Design review of a nanobody against an Altiarchaeales peptidase A2 protein

Target, a peptidase A2 domain-containing protein from unclassified Candidatus Altiarchaeales, or possibly one domain of it: MYSECTMKIKIKGNIPIITPIMIKGSREKIVRMLWDTGARVTMLSWKTLEFCGYEPYLIQKTASVTTANGVVECPIIKVREISLGKFKAKNIDVISHDIPELIRIEGLIGLNFIENFRVCIDYKKGCMEIE

Starting nanobody: QVQLVESGGGVVQPGRSLRLSCAASGSSDPVFAVGWYRQAPGKQRELVASILVFFGLVNYADSVKGRFTISRDNSKNTMYLQMNSLKPEDTAVYYCYALYVRVDDDDDYDFNDYWGQGTQVTVSS

In silico complex, binder last:
């Protein structure tokens, strides 16, 4: 009767960088993303979105993003699907943002993905559990 | 060796302004996040403002929103906290914080954090 469908992910320190996260459009890409419950909306690099077949430069709808250099307007688009294993969000809003490539983190997974699941992070044990 | 050097603290009257600076040196690793924390006597250290540098995203404690502004000058590797409309409740030791990240040969992330020594800010009549 009670069925547990738990995914366990090892995290390093207090900084949850999660992979493999699948971004789906006309093409698919596996990315690394910062797991950030402080962010309301998921964010991906322009390069990642363009690889997956999205065209953020053509999108007129924007979201305001508060940055260290002021408020900027960033395109916000519907991404067909973002998934982490079997845990999926479809038609999810994603902010397109300029993200440096140097550390190979392609985005920031926010509450609009996270809130769809039961998530527990045990920083002492270095793991994240999703149900 | 990473060093964070704070400056700009002092004693001021309520309603006045101060600007704190934090100069960072000693690492070529990318900066992942920077911030200011404060600790008043008898209280726990609390976050005041932070920048998630790679995303350029800023966060403020509710108690300082609209009065404080965090900024960063990449060319000087220096972070600032502009503190306007200071209140006696802002009295604390202010600490500069930086989080560095290195990606190793196996694409693992190595995070190292550093703290400044702190600078006293006192707001009193």

The target site includes strand residues M43, V65, T66 and H97, the loop stretches T67 to N69 and D98 to I105, and the loop residues K12, I15, I17, R32, L34 and L108. Numbering is sequential along each chain, with no antibody scheme. All structures and outcomes here are computed by a model, and none is measured. Substitutions are always in the nanobody, and each variant is built on and compared with the working design, the best so far.

The first variant makes F55S and V58I in CDR2. The model cannot place the starting nanobody reliably, so the old residues have no assignable partners. The variant is disfavored by the calculation. Its placement is also uncertain, leaving no contacts to explain the result.

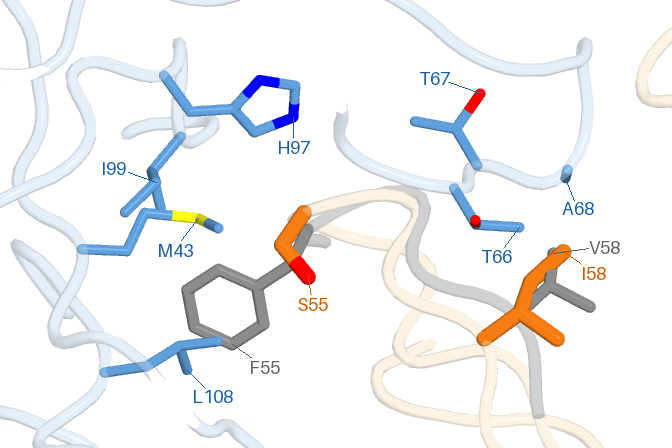
F55S and V58I near target T66, A68, H97 and I99, with old side chains gray, new ones orange and target residues blue. The close-ups each come from a single predicted structure, whose polar contacts are dashed; the discussion ignores those that don't recur across predictions.

Y109L replaces a CDR3 tyrosine whose contacts are likewise unknown. This variant is more likely to bind, by the model, and becomes the working design. A defined complex appears, with L109 against target I17, R32, I103 and I105. Leucine plausibly suits these mostly aliphatic neighbors, though that does not show that tyrosine is a poor fit.

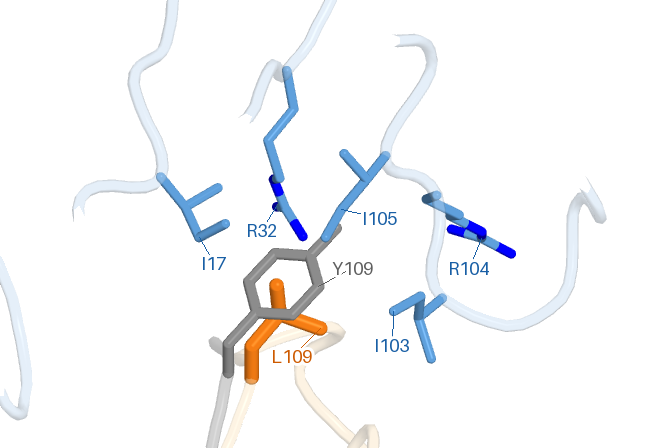
Y109L among target I17, R32, I103 and I105.

D29G and L109F change a CDR1 aspartate with no stable target partner and the leucine in that isoleucine patch. The calculation disfavors the pair, and the complex is no longer well defined. Glycine may loosen CDR1, or the rigid phenyl ring may fit poorly in this background.

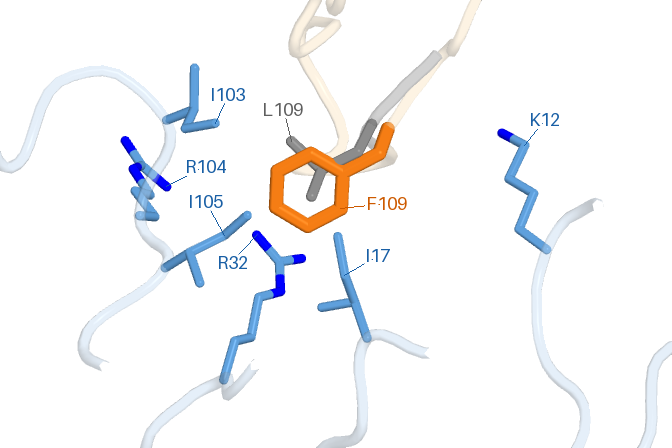
L109F with target K12, I17, R32, I103 and I105.

F54L and L109P alter the same leucine along with a CDR2 ring that rests on target I99, P100, I103 and I105. By the model, this variant is less likely to bind. It has no reliable placement. Proline restricts the backbone and could distort CDR3, but the smaller side chain at 54 may also contribute.

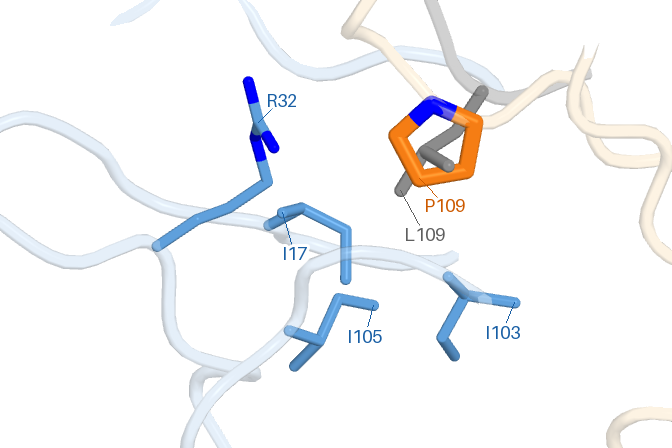
L109P beside target I17, R32, I103 and I105.

V58T, D107L and D110N come next. V58 shares a backbone hydrogen bond with target T66 and touches T67 and A68; D107 has a backbone hydrogen bond to target R32 and a salt bridge with R104; D110 has no regular partner. The combination is disfavored by the calculation, and docking becomes uncertain. Removing negative charge beside the target's arginines is one plausible cause, although no substitution is isolated.

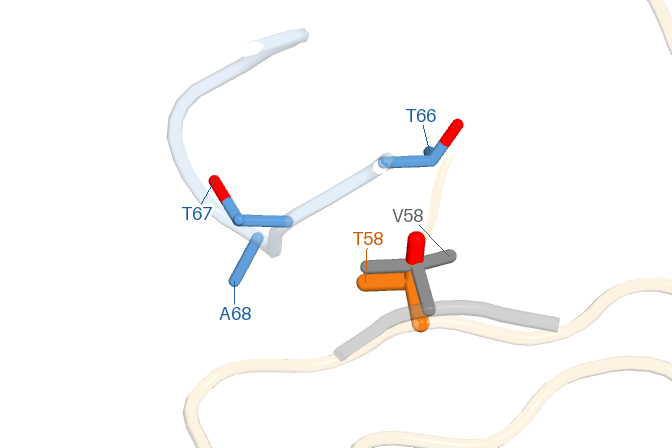
V58T beside target T66, T67 and A68.

F54L is now paired with V101I. F54 lies along the target loop from I99 to I105, and V101 in CDR3 touches target I103. The variant is about as likely to bind, by the model, so the working design stays. L54 keeps target I103 and I105 but loses I99 and P100, while I101 keeps the valine's partner. Nanobody P30 gains target I103, and nanobody F32 gains I15 and I17, which may offset the loss.

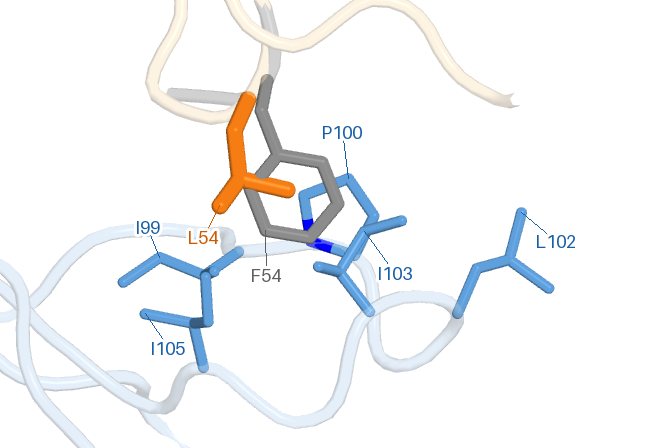
F54L with target I99, P100, I103 and I105.

F55M and L99W replace two hydrophobic residues. F55 contacts target L34, I99, G107 and L108 and has a backbone hydrogen bond to H97, while L99 in CDR3 meets target I15. The calculation disfavors this variant and finds no dependable arrangement. Tryptophan may be too bulky near I15, or flexible methionine may pack less well than the ring.

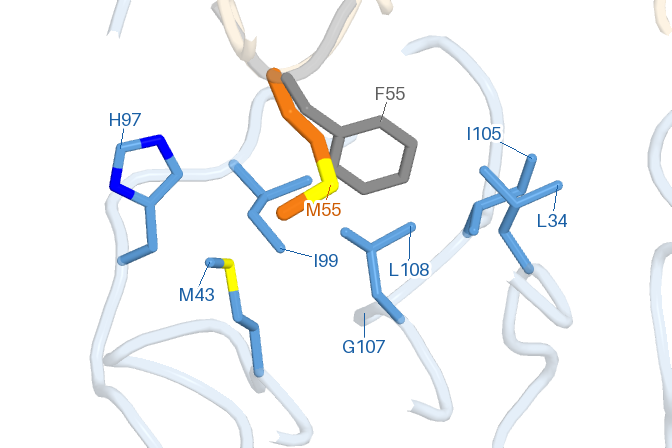
F55M with target L34, H97, I99 and L108.

V58A and L109Y shorten the valine beside target T67 and A68 and restore tyrosine where leucine meets target I17, R32, I103 and I105. The pair is favored by the calculation and carried forward. Y109 keeps those partners and adds hydrogen bonds to the backbone of target I103 and R104. A58 retains the T66 backbone bond and T67 contact but leaves A68. Nanobody D107 gains a salt bridge with target R32, while nanobody V101 loses target I103. This design differs from the start only by V58A, so alanine accounts for the gain over the start, perhaps by allowing a seating in which tyrosine can both pack and hydrogen bond.

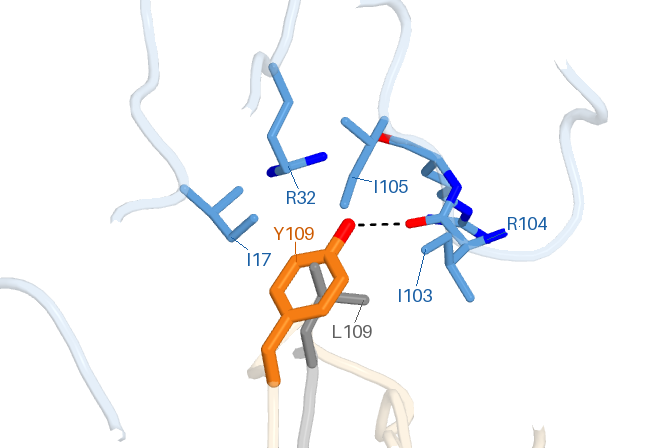
L109Y among target I17, R32, I103, R104 and I105.

F32L, made alone, replaces a CDR1 ring lying against target L34, I103 and I105. The model rates it less likely to bind. Leucine only grazes L34 and I103, and nanobody L99 loses target I15, though nanobody P30 and V101 pick up target I103. Phenylalanine's reach and broad face probably cover this hydrophobic surface better.

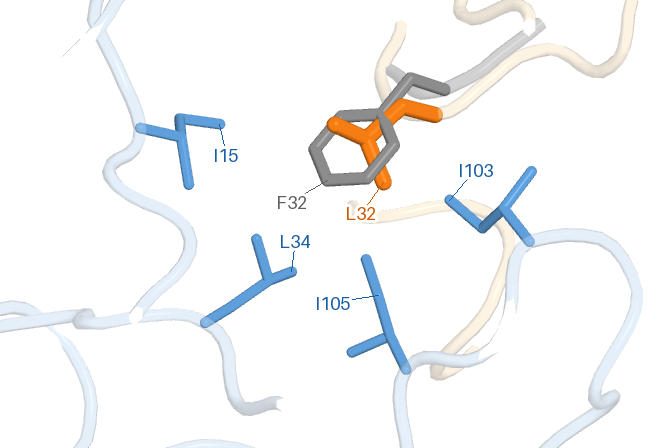
F32L with target I15, L34, I103 and I105.

D29L, A33N and G56N change two CDR1 residues without lasting target contacts and a CDR2 glycine that shares a backbone hydrogen bond with target A68. The calculation favors the set, and all three enter the working design. N56 hydrogen bonds to target N69, while L29 and N33 remain without steady partners. The new polar contact is the most visible explanation, but indirect effects through CDR1 are possible.

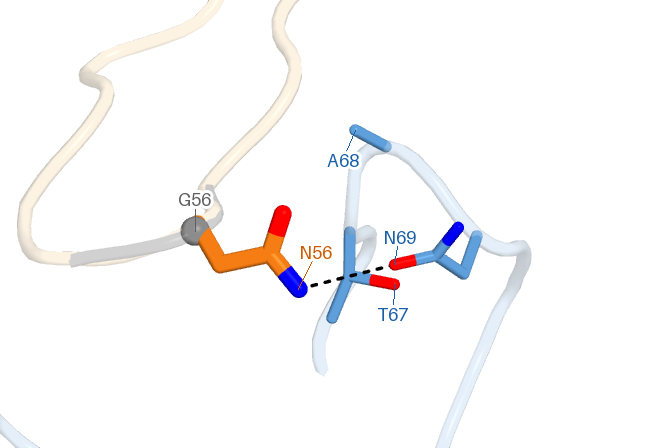
G56N beside target T67, A68 and N69.

V31P and A58V alter a CDR1 valine with no consistent target contact and the alanine against target T66 and T67. This variant is much less likely to bind, by the model. V58 keeps the T66 backbone bond and adds target A68, and P31 finds no steady partner, so the contacts do not explain the drop. Proline may strain CDR1, and a cost for branched valine would agree with the V58A result.

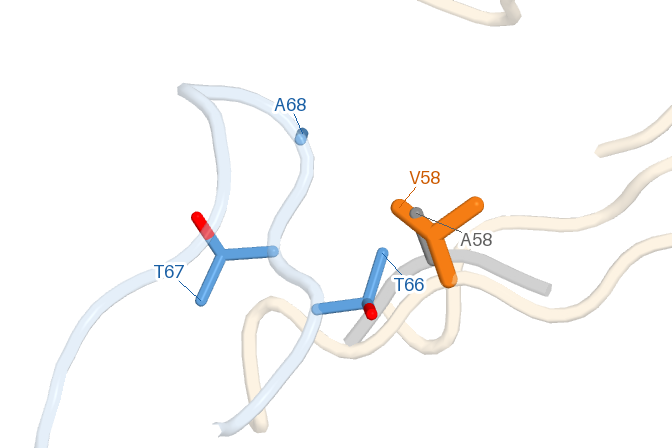
A58V beside target T66, T67 and A68.

F55T and V103I replace the ring touching target L34, I99, I105, G107 and L108 and a CDR3 valine that just brushes target I103 and R104. The variant is favored by the calculation, and both substitutions are kept. T55 preserves the backbone bond to target H97 and contact with I99 and L108, while nanobody I103 settles against target I103. Nanobody F54 gains target L34, I99 and I105 and gives up L102. Threonine may make room for this neighboring ring, though the longer isoleucine could share the credit.

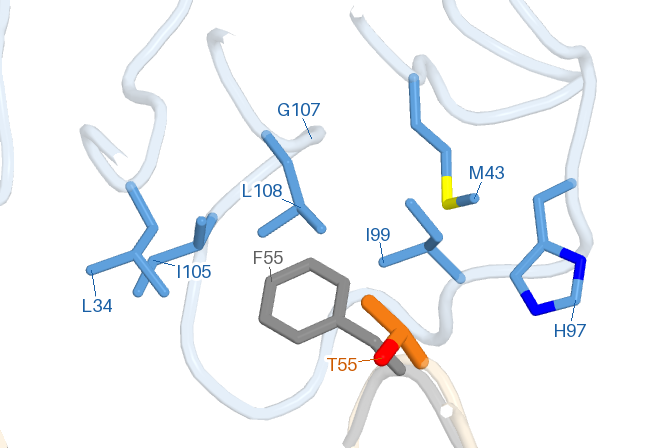
F55T with target L34, H97, I99, I105 and L108.

T55R and D108N change the threonine beside target H97, I99 and L108 and a CDR3 aspartate salt-bridged to target K12. The calculation strongly disfavors them, and no reliable complex remains. Arginine probably crowds a largely nonpolar spot, and asparagine lacks the charge that pairs with lysine. Either could be responsible.

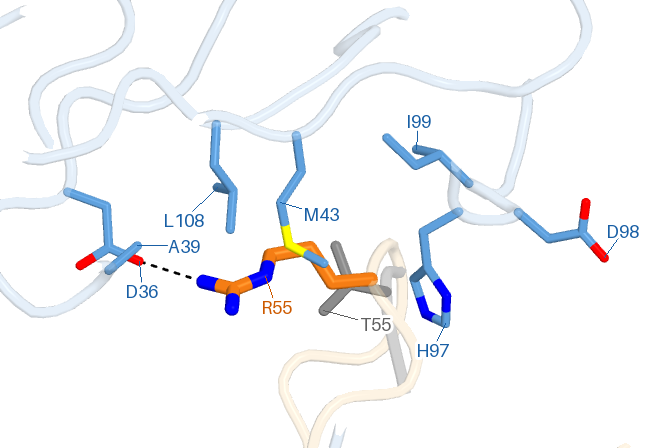
T55R with target D36, M43, H97, I99 and L108.

L57K, D104L and F111Y span CDR2 and CDR3. L57 rests on target M43 and V65, D104 skims target R104, and F111 covers target I15 and I17. By the model, the variant is far less likely to bind. K57 makes only glancing contacts around target D36 and T66, L104 has no steady partner, and Y111 shifts to target K12 and G13. Nanobody I103 moves from target I103 to R32 and R104, nanobody D107 loses its bridge to R104, and Y109 leaves R32. Adding polarity at both hydrophobic patches may displace the loops, although the individual effects are unresolved.

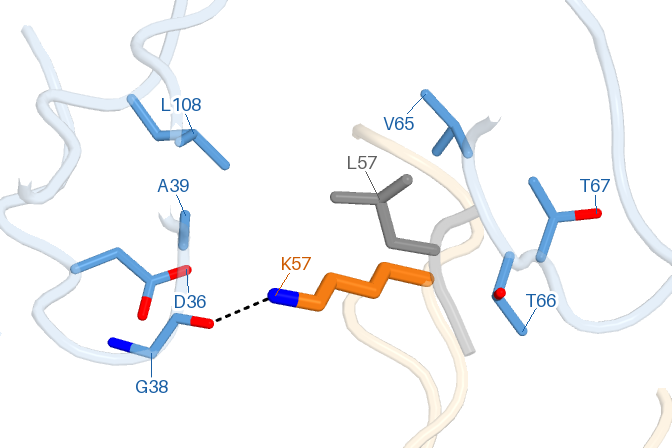
L57K with target D36, G38, A39, V65, T66 and T67.

Y109G removes the side chain that lies against target I17, R32, I103 and I105 and bonds to the target backbone. This single substitution is strongly disfavored by the calculation. The model can no longer place the nanobody with confidence, suggesting that tyrosine anchors CDR3. Glycine's flexibility may add to the cost.

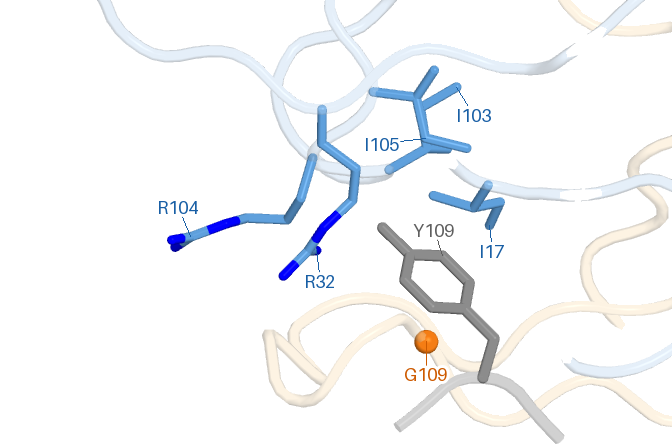
Y109G among target I17, R32, I103, R104 and I105.

T55F, A58V and Y109L bring back earlier residues where threonine meets target H97, I99 and L108, alanine meets T66 and T67, and tyrosine occupies the isoleucine patch. The model finds the combination much less likely to bind. L109 keeps the packing but loses the hydrogen bonds to target I103 and R104. F55 regains target G107 and V58 regains A68, while nanobody F54 trades target L34, I99 and I105 for L102. The lost bonds and shifted ring probably both matter.

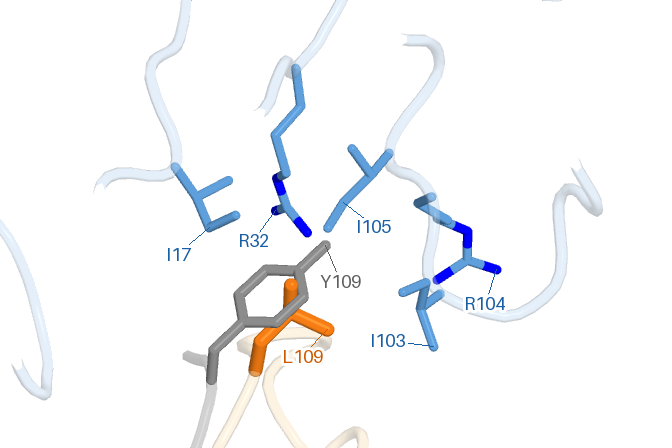
Y109L with target I17, R32, I103, R104 and I105.

The best design overall is the one reached with F55T and V103I, which also carries D29L, A33N, G56N and V58A. Its predicted interface is confident, and by the model it is far more likely to bind than the start.

Final nanobody: QVQLVESGGGVVQPGRSLRLSCAASGSSLPVFNVGWYRQAPGKQRELVASILVFTNLANYADSVKGRFTISRDNSKNTMYLQMNSLKPEDTAVYYCYALYVRIDDDDDYDFNDYWGQGTQVTVSS

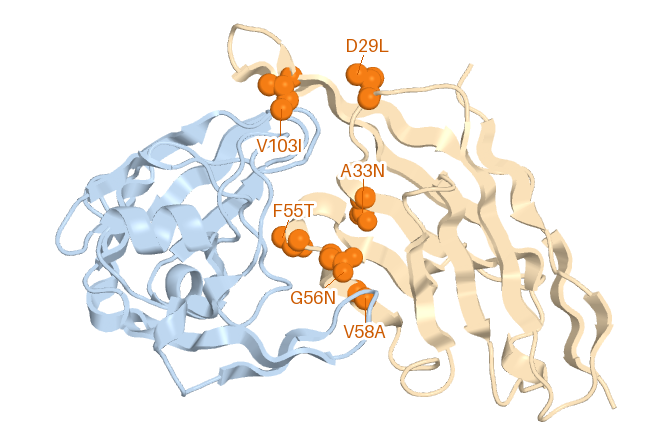
The whole final complex, with the target pale blue, the nanobody pale orange and side chains that differ from the start as orange spheres.

The predictions favor broad hydrophobic coverage edged by polar contacts. Tyrosine at nanobody 109 both packs among the target's isoleucines and bonds to its backbone, and phenylalanine at 32 covers target L34, I103 and I105. Single substitutions support both choices, as well as small alanine at 58, whose backbone pairs with target T66. Evidence from combined changes points to compact threonine at 55, asparagine at 56 facing target N69, nonpolar L57, I103 and F111, and aspartates at 107 and 108 facing target R32, R104 and K12. Nanobody 54 suits a large hydrophobic residue, with phenylalanine retained and leucine tolerated in one pairing.

The predictions argue most directly against glycine at 109, leucine at 32 and valine at 58. With less certainty about individual causes, they also discourage positive charge at 55 or 57, neutralizing 107 or 108, tryptophan at 99, tyrosine at 111, and proline at 31 or 109.